Swapping nanobody side chains against bacterial 3-dehydroquinate dehydratase

The target is 3-dehydroquinate dehydratase, a bacterial enzyme of the shikimate pathway. The site combines several helices with their neighbouring loops, offering exposed backbone, hydrophobic patches and charges of both signs.

Target sequence: MKILLLNGVNMNMLGRRDPALYGTLTLVELEEIVSERAALIGATVVAEQSNCEGKLVDILQQTDADAVVFNAGAYSHYSYALRDCIECIAVPVVEVHMTDIYKRKEFRHTDVLADVCRARFYGNGINSYIEAVDFAVREWGKNE

Starting nanobody: EVQLVESGGGLVQAGGSLRLSCVASGIIIENNIIAWYRQPPGNERDWVATIVKKVIDYADSVKGRFTVSRDNAKNTLYLQMNSLEPEDTATYYCWDLTNKIWGQGTLVTVSS

Co-folded model of the target and the binder:
């Protein structure tokens, strides 16, 4: 089973802040940890990240993955382009947020991707990604 | 059988410190994704921190005050809690995300 791990806007900045305040996790480490978890449960991960909304649309449309684990970053709050893309592609998308968006500023409470995604995991940091991968493998995993 | 046993909870004054332990059996903590969660009285469990290999990820509410460490020889995960506030009052659990196993919890009470 192949999973596209897709991270959107500003996710390349993970780990570039004060480690005493924000921990030591980088995007590369996140990708490695998620890939290793997926391998233990029978999936291969291809990781991509972009700050560009249009590039994220192109990646989603062109992917040959069996499922997508997607943290759109701030785009999740207002990108109808990504919403419409997810709705029109056949590949199931599982949404991720590292933070609990409902404990943040009010403008982050709207999530325009939620109802076109098959599930959503949020508020548990890297655990949200692990839960999303486990869900995707359980729901769409192939037994050979 | 996988078991996680938390300890080190107790009563502490605001501004104080406590160190919690999570001792594991049936797994090697270093090879698993292990997290600290807490459940305030009458509320749902909230994520506190996760350790995977050498990488540690903290919830915003505890960053700068709480520190996770691991002693691989003792197969033990620690949570060092500093600058405790009454809002930190909760039952603290360790969680093995890999095997989906909870510990029994240890109660921390922070008095004003």
């Amino acid at each position: 089973m192949k999973i596209l791990l897709l991270n959107g806007v500003n996710m390349n900045m993970l780990g570039r802040r004060d480690p005493a305040l924000y921990g030591t996790l980088t995007l590369v480490e996140l990708e490695e940890i998620v890939s290793e978890r997926a391998a233990l449960i029978g999936a291969t991960v291809v990781a991509e990240q972009s700050n560009c909304e249009g590039k994220l649309v192109d990646i989603l449309q062109q992917t040959d993955a069996d499922a997508v684990v997607f943290n759109a970053g701030a785009y999740s709050h207002y990108s109808y382009a990504l919403r419409d893309c997810i709705e029109c592609i056949a590949v199931p998308v599982v949404e991720v947020h590292m933070t609990d968006i409902y404990k943040r500023k009010e403008f982050r409470h709207t999530d325009v991707l939620a109802d076109v995604c098959r599930a959503r995991f949020y508020g548990n940091g890297i655990n949200s990604y692990i839960e999303a991968v486990d869900f995707a493998v359980r729901e769409w995993g192939k037994n050979e | 059988e996988v078991q996680l046993v938390e300890s080190g909870g107790g009563l502490v004054q605001a501004g104080g410190s406590l160190r919690l332990s999570c001792v594991a059996s049936g797994i090697i903590i270093e090879n698993n994704i292990i997290a600290w969660y807490r459940q305030p009285p009458g509320n749902e469990r909230d994520w506190v921190a996760t350790i995977v290999k050498k990488v540690i990820d903290y919830a915003d509410s505890v960053k700068g005050r709480f520190t996770v460490s691991r002693d691989n020889a003792k197969n033990t995960l620690y949570l060092q809690m500093n600058s405790l506030e009454p809002e930190d009052t909760a039952t603290y659990y360790c969680w093995d995300l890999t095997n989906k196993i909870w510990g029994q919890g240890t109660l921390v009470t922070v008095s004003s």

Residues are numbered sequentially along each chain, with no antibody numbering scheme. All structures and binding effects here are model predictions, and experiments might show something different.

1. The first swap is aspartate 57 to glutamate, in CDR2. Asp57 rests against target Leu25 and hydrogen-bonds to the backbone of target Ile126. The swap is predicted to improve binding and is kept. Glu57 preserves both interactions and also packs against target Gly125 and Ile126, although binder Thr50 loses some packing. The extra methylene probably lets the carboxylate reach its backbone partner more comfortably.

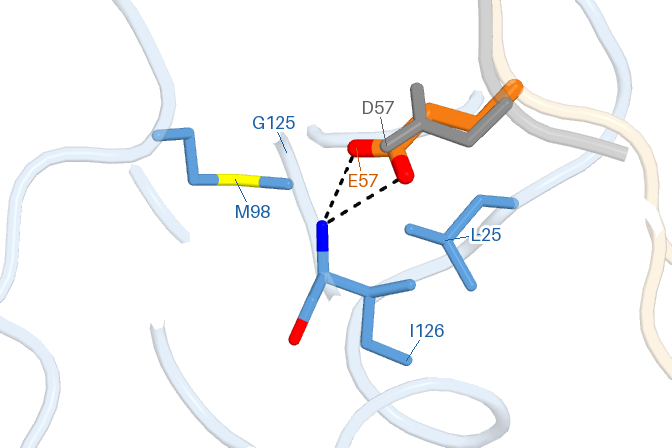
Aspartate 57 to glutamate near target Leu25, Gly125 and Ile126, with the old side chain gray, the new one orange and target residues blue. Dashes in these pictures mark polar contacts in a single prediction; the discussion ignores those that don't recur across predictions.

2. Next is asparagine 31 to arginine, at a CDR1 position with no stable contact to the target. The variant ranks level with the best design so far and is not kept. Arg31 finds no partner either, so the added charge presumably just faces solvent.

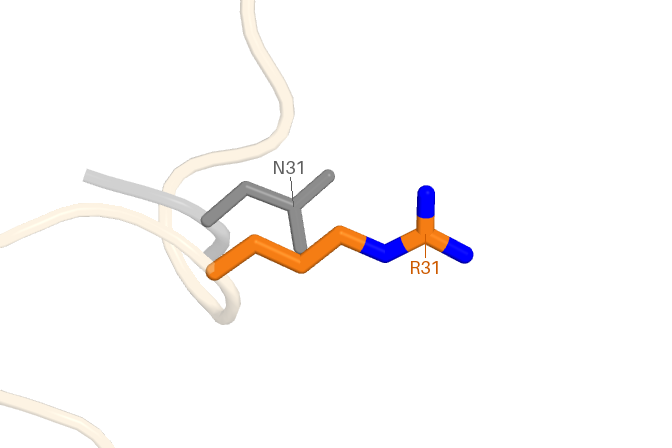
Asparagine 31 to arginine, with no target residue near enough to draw.

3. Three CDR2 swaps come together: threonine 50 to methionine, lysine 53 to arginine and glutamate 57 to tryptophan. Thr50 hydrogen-bonds to target Asn127, Lys53 pairs with target Glu36, and Glu57 holds the Ile126 backbone. The variant is far less likely to bind, by the model, and is dropped. It has no reliable placement on the target. A bulky indole replacing the carboxylate is a plausible cause, but the three effects cannot be separated.

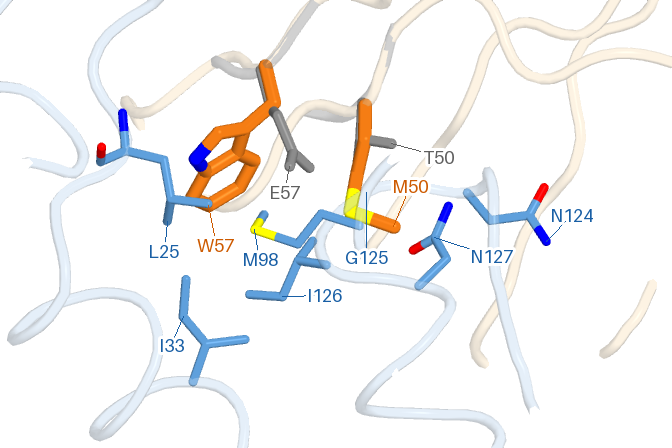
Glutamate 57 to tryptophan and threonine 50 to methionine, overlaid on the earlier pose near target Leu25, Ile126 and Asn127.

4. Here the swap is glutamate 57 to tyrosine, replacing the side chain that sits against target Leu25, Gly125 and Ile126. It underperforms badly in silico, so Glu57 stays. The model cannot settle on a binding mode. A rigid ring probably fits this spot poorly and cannot reproduce the carboxylate's backbone hydrogen bond.

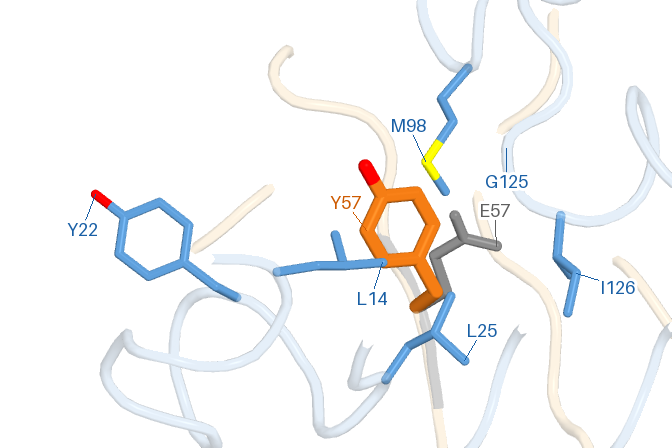
Glutamate 57 to tyrosine, overlaid on the earlier pose near target Tyr22, Leu25 and Ile126.

5. This variant changes valine 55 to leucine, where the CDR2 valine touches target Leu25 and Glu29. Predicted binding is essentially unchanged, and the swap is set aside. Leu55 adds contact with target Thr24, binder Ile56 gains a backbone hydrogen bond to Leu25, and binder Asp60 pairs with target Arg104. However, the Thr50 hydrogen bond and Glu57's packing on Ile126 disappear, so gains and losses may cancel.

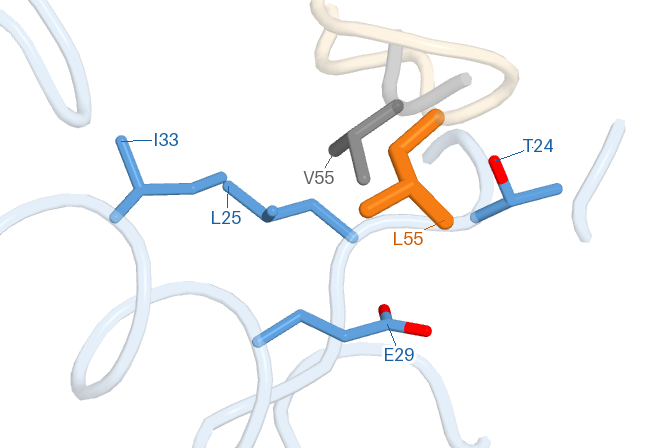
Valine 55 to leucine beside target Thr24, Leu25 and Glu29.

6. The same position goes from valine 55 to alanine, trimming the side chain that meets target Leu25 and Glu29. This variant outperforms in silico and becomes the best design so far. Ala55 touches only Leu25. As with leucine, the Ile56 backbone bond and Asp60 salt bridge appear and the Thr50 bond goes, but Glu57 now keeps its packing. A small side chain may let the strand settle against the target loop without disturbing Glu57.

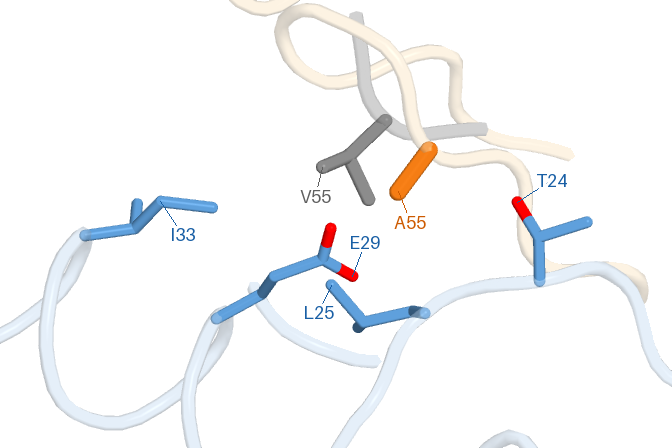
Valine 55 to alanine beside target Thr24, Leu25 and Glu29.

7. In CDR3, the swap is lysine 100 to valine. Lys100 forms a salt bridge with target Asp134 but also lies near the like charge of target Arg37. The change is predicted to impair binding severely and is discarded. No dependable pose emerges. Losing the salt bridge may contribute, and a branched, hydrophobic residue could also alter the loop's shape.

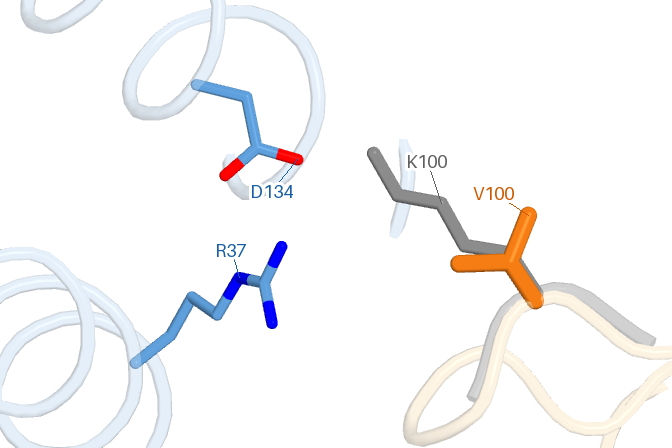
Lysine 100 to valine, overlaid on the earlier pose near target Arg37 and Asp134.

8. Also in CDR3 comes leucine 97 to arginine. Leu97 lies against target Asn127 and Ile130. The variant ranks far lower, and leucine is retained. With the complex left uncertain, the likely explanation is that a long, charged side chain is costly to bury against a hydrophobic patch.

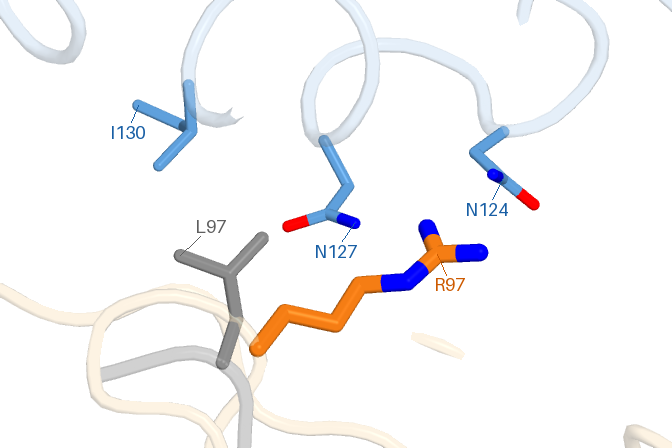
Leucine 97 to arginine near target Asn124, Asn127 and Ile130.

9. This variant combines isoleucine 56 to leucine, glutamate 57 to tryptophan and threonine 98 to valine. Ile56 bonds through its backbone to target Thr24 and Leu25, Glu57 bonds to the Ile126 backbone, and Thr98 only grazes target Arg37. By the model, the combination is much less likely to bind, and none of it is kept. There is no trustworthy pose to inspect. An aromatic at 57 is again the suspect, given the tyrosine result, though the other swaps may contribute.

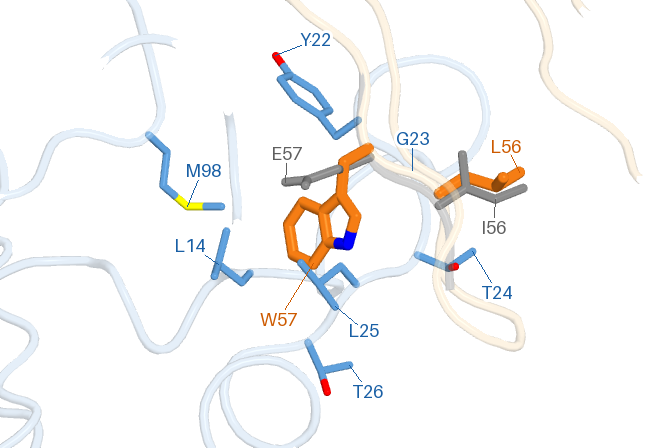
Glutamate 57 to tryptophan and isoleucine 56 to leucine, overlaid on the earlier pose near target Tyr22, Thr24 and Leu25.

10. Changing glutamate 57 to aspartate restores the starting residue, now alongside Ala55. Glu57 contacts target Leu25, Gly125 and Ile126. The reversal underperforms by a wide margin in silico and is dropped. Asp57 keeps only the Leu25 contact, while binder Thr50 regains packing on Ile126. Aspartate made the backbone hydrogen bond in the starting design, so it may be too short only now that the strand has adjusted.

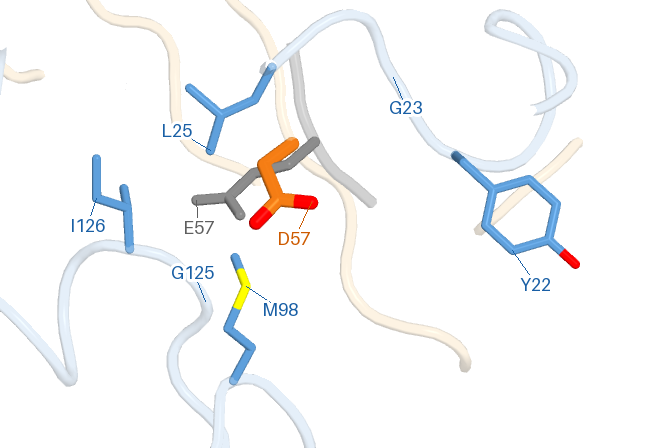
Glutamate 57 to aspartate near target Leu25, Gly125 and Ile126.

11. Back in CDR3, the swap is threonine 98 to aspartate, where the threonine just brushes target Arg37. The variant is more likely to bind, by the model, and is carried forward. Asp98 forms a salt bridge with Arg37, and binder Ile33 now packs against that arginine too. A complementary charge seems to turn a marginal contact into a useful one.

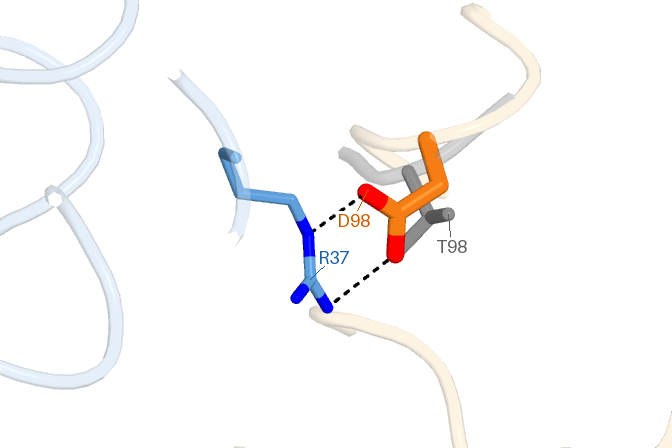
Threonine 98 to aspartate beside target Arg37.

12. Next comes isoleucine 56 to threonine, at the residue whose backbone bonds to target Thr24 and Leu25. It performs about equally in silico, so Ile56 stays for now. Thr56 keeps those bonds and adds others to the backbone and side chain of Thr24. These may do little more than replace hydrogen bonds to water.

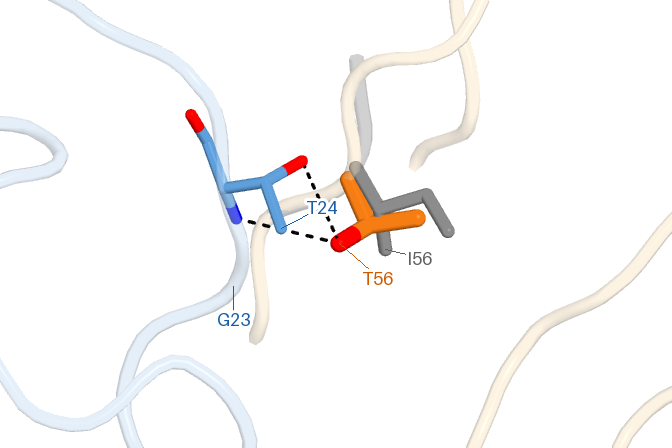
Isoleucine 56 to threonine beside target Gly23 and Thr24.

13. This variant joins isoleucine 34 to methionine, lysine 53 to arginine and isoleucine 56 to threonine. Ile34 has no persistent target contact, Lys53 pairs with target Glu36, and Ile56 lies along the target loop. The set ranks higher and becomes the best design so far. Arg53 bridges both Glu32 and Glu36, Thr56 repeats its extra hydrogen bonds, and Met34 stays off the interface. Binder Ile33 gains contact with target Ile33, while Lys100 loses its salt bridge, which suggests that pair is dispensable. Since Thr56 alone was neutral, arginine's broad charged group is a plausible contributor, but it is not isolated.

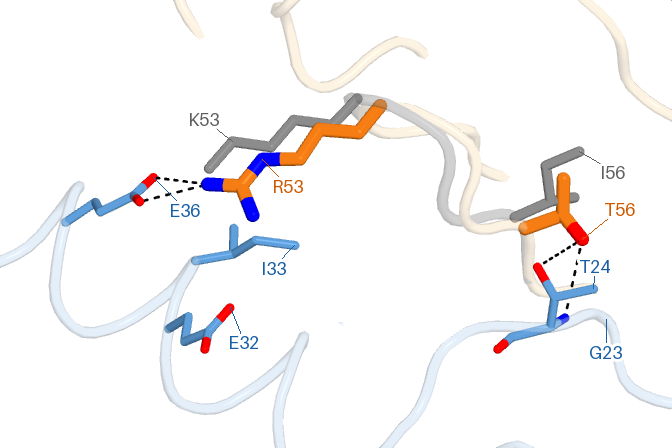
Isoleucine 56 to threonine and lysine 53 to arginine near target Thr24, Glu32 and Glu36.

14. The swaps here are valine 52 to tryptophan, threonine 56 to asparagine and glutamate 57 to phenylalanine. Val52 touches target Ile33, Thr56 bonds to Thr24 and Leu25, and Glu57 meets Gly125 and Ile126. Together they are predicted to impair binding greatly and are discarded. The nanobody no longer docks convincingly. Two large rings may crowd the interface, although no single swap can be blamed.

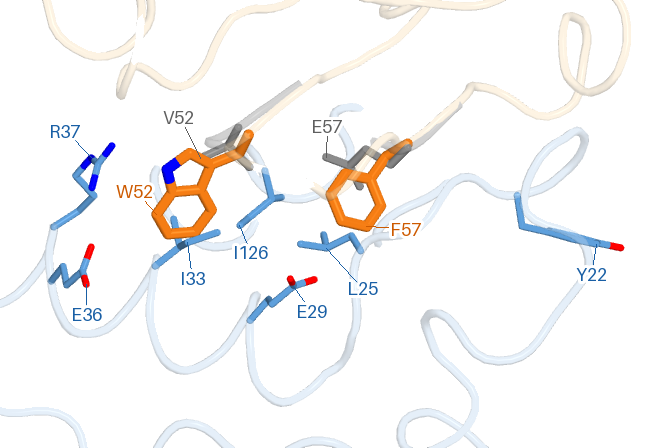
Glutamate 57 to phenylalanine and valine 52 to tryptophan, overlaid on the earlier pose near target Leu25, Ile33 and Ile126.

15. Now the swap is arginine 53 to glutamine, replacing the partner of target Glu32 and Glu36. The variant ranks lower, so arginine stays. Gln53 makes no lasting contact, which suggests that this acidic helix face wants a long, positive side chain.

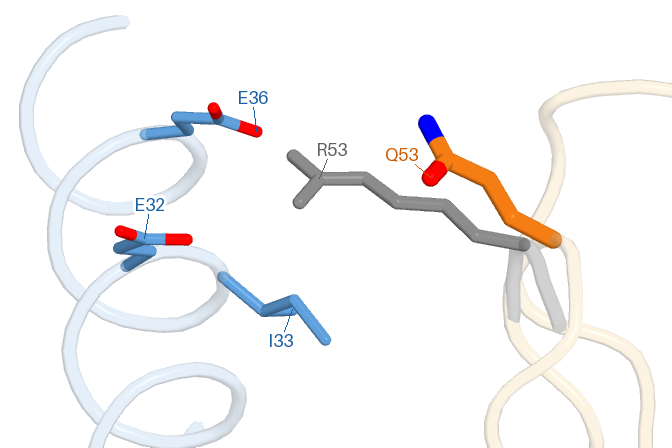
Arginine 53 to glutamine near target Glu32, Ile33 and Glu36.

16. This variant takes alanine 55 to threonine, where the alanine touches only target Leu25. It underperforms in silico and is not kept. Thr55 adds packing and a hydrogen bond to target Glu29, binder Glu57 regains Leu25, and Lys100 regains Asp134. However, Arg53 loses Glu36, and binder Lys54 loses a backbone hydrogen bond to Thr24. The larger side chain may nudge CDR2 away from more valuable contacts.

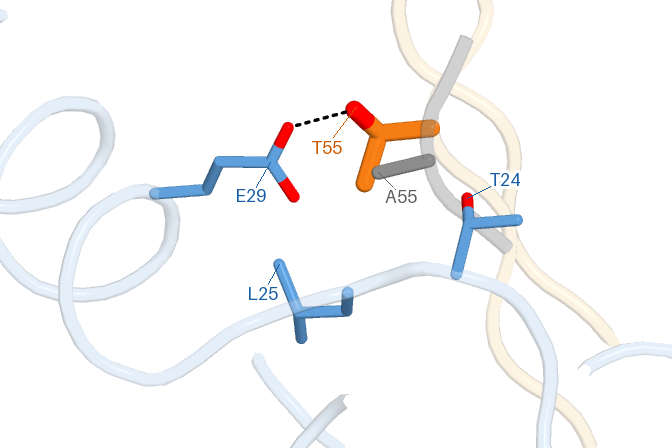
Alanine 55 to threonine beside target Thr24, Leu25 and Glu29.

17. In CDR3, aspartate 98 to glutamine replaces the residue paired with target Arg37. The swap is predicted to impair binding, and Asp98 stays. Gln98 holds no steady contact, binder Ile33 slips off Arg37, and the Lys54 bond to Thr24 goes. With neutral threonine also ranking lower, the negative charge appears to be what counts.

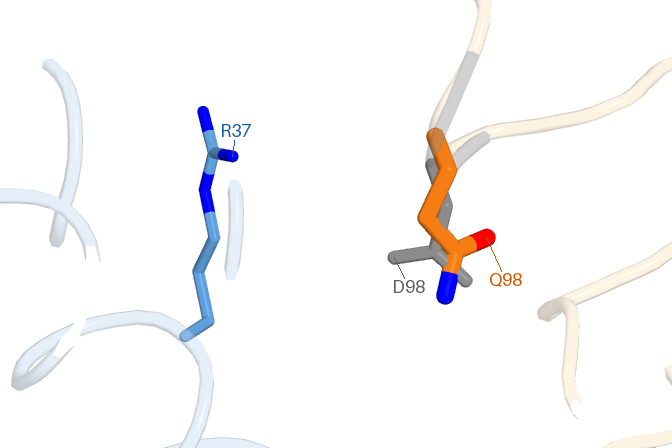
Aspartate 98 to glutamine beside target Arg37.

The overall best is variant 13, which carries Met34, Arg53, Ala55, Thr56, Glu57 and Asp98. It ranks far higher than the starting design, and its interface is predicted with confidence.

Final nanobody: EVQLVESGGGLVQAGGSLRLSCVASGIIIENNIMAWYRQPPGNERDWVATIVRKATEYADSVKGRFTVSRDNAKNTLYLQMNSLEPEDTATYYCWDLDNKIWGQGTLVTVSS

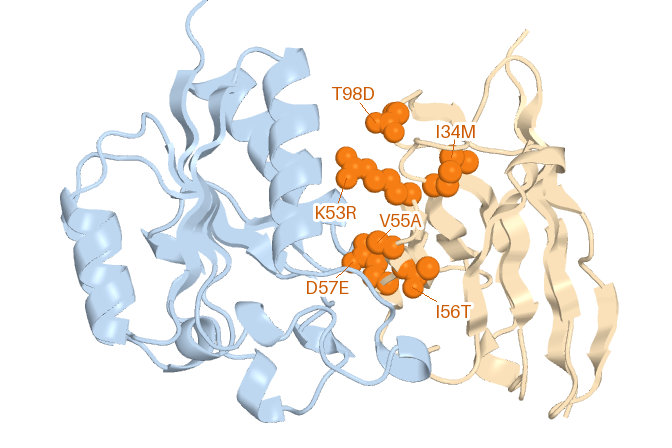
The final complex, with the target pale blue, the binder pale orange and side chains that differ from the start as orange spheres.

For this target, the predictions favor a CDR2 strand whose backbone at 56 pairs with target Thr24 and Leu25, flanked by a small alanine at 55 and a glutamate at 57 that reaches the Ile126 backbone. They favor a positive side chain at 53 facing Glu32 and Glu36, a negative one at 98 facing Arg37, and leucine at 97 against Ile130. The nanobody framework adds modelled contacts that no swap tests: Tyr37 and Trp47 around target Asn124, Asp46 with Lys103, and Asp60 with Arg104. The changes to avoid, by the model, are aromatics or the shorter aspartate at 57, threonine at 55, arginine at 97, valine at 100, and loss of charge at 53 or 98.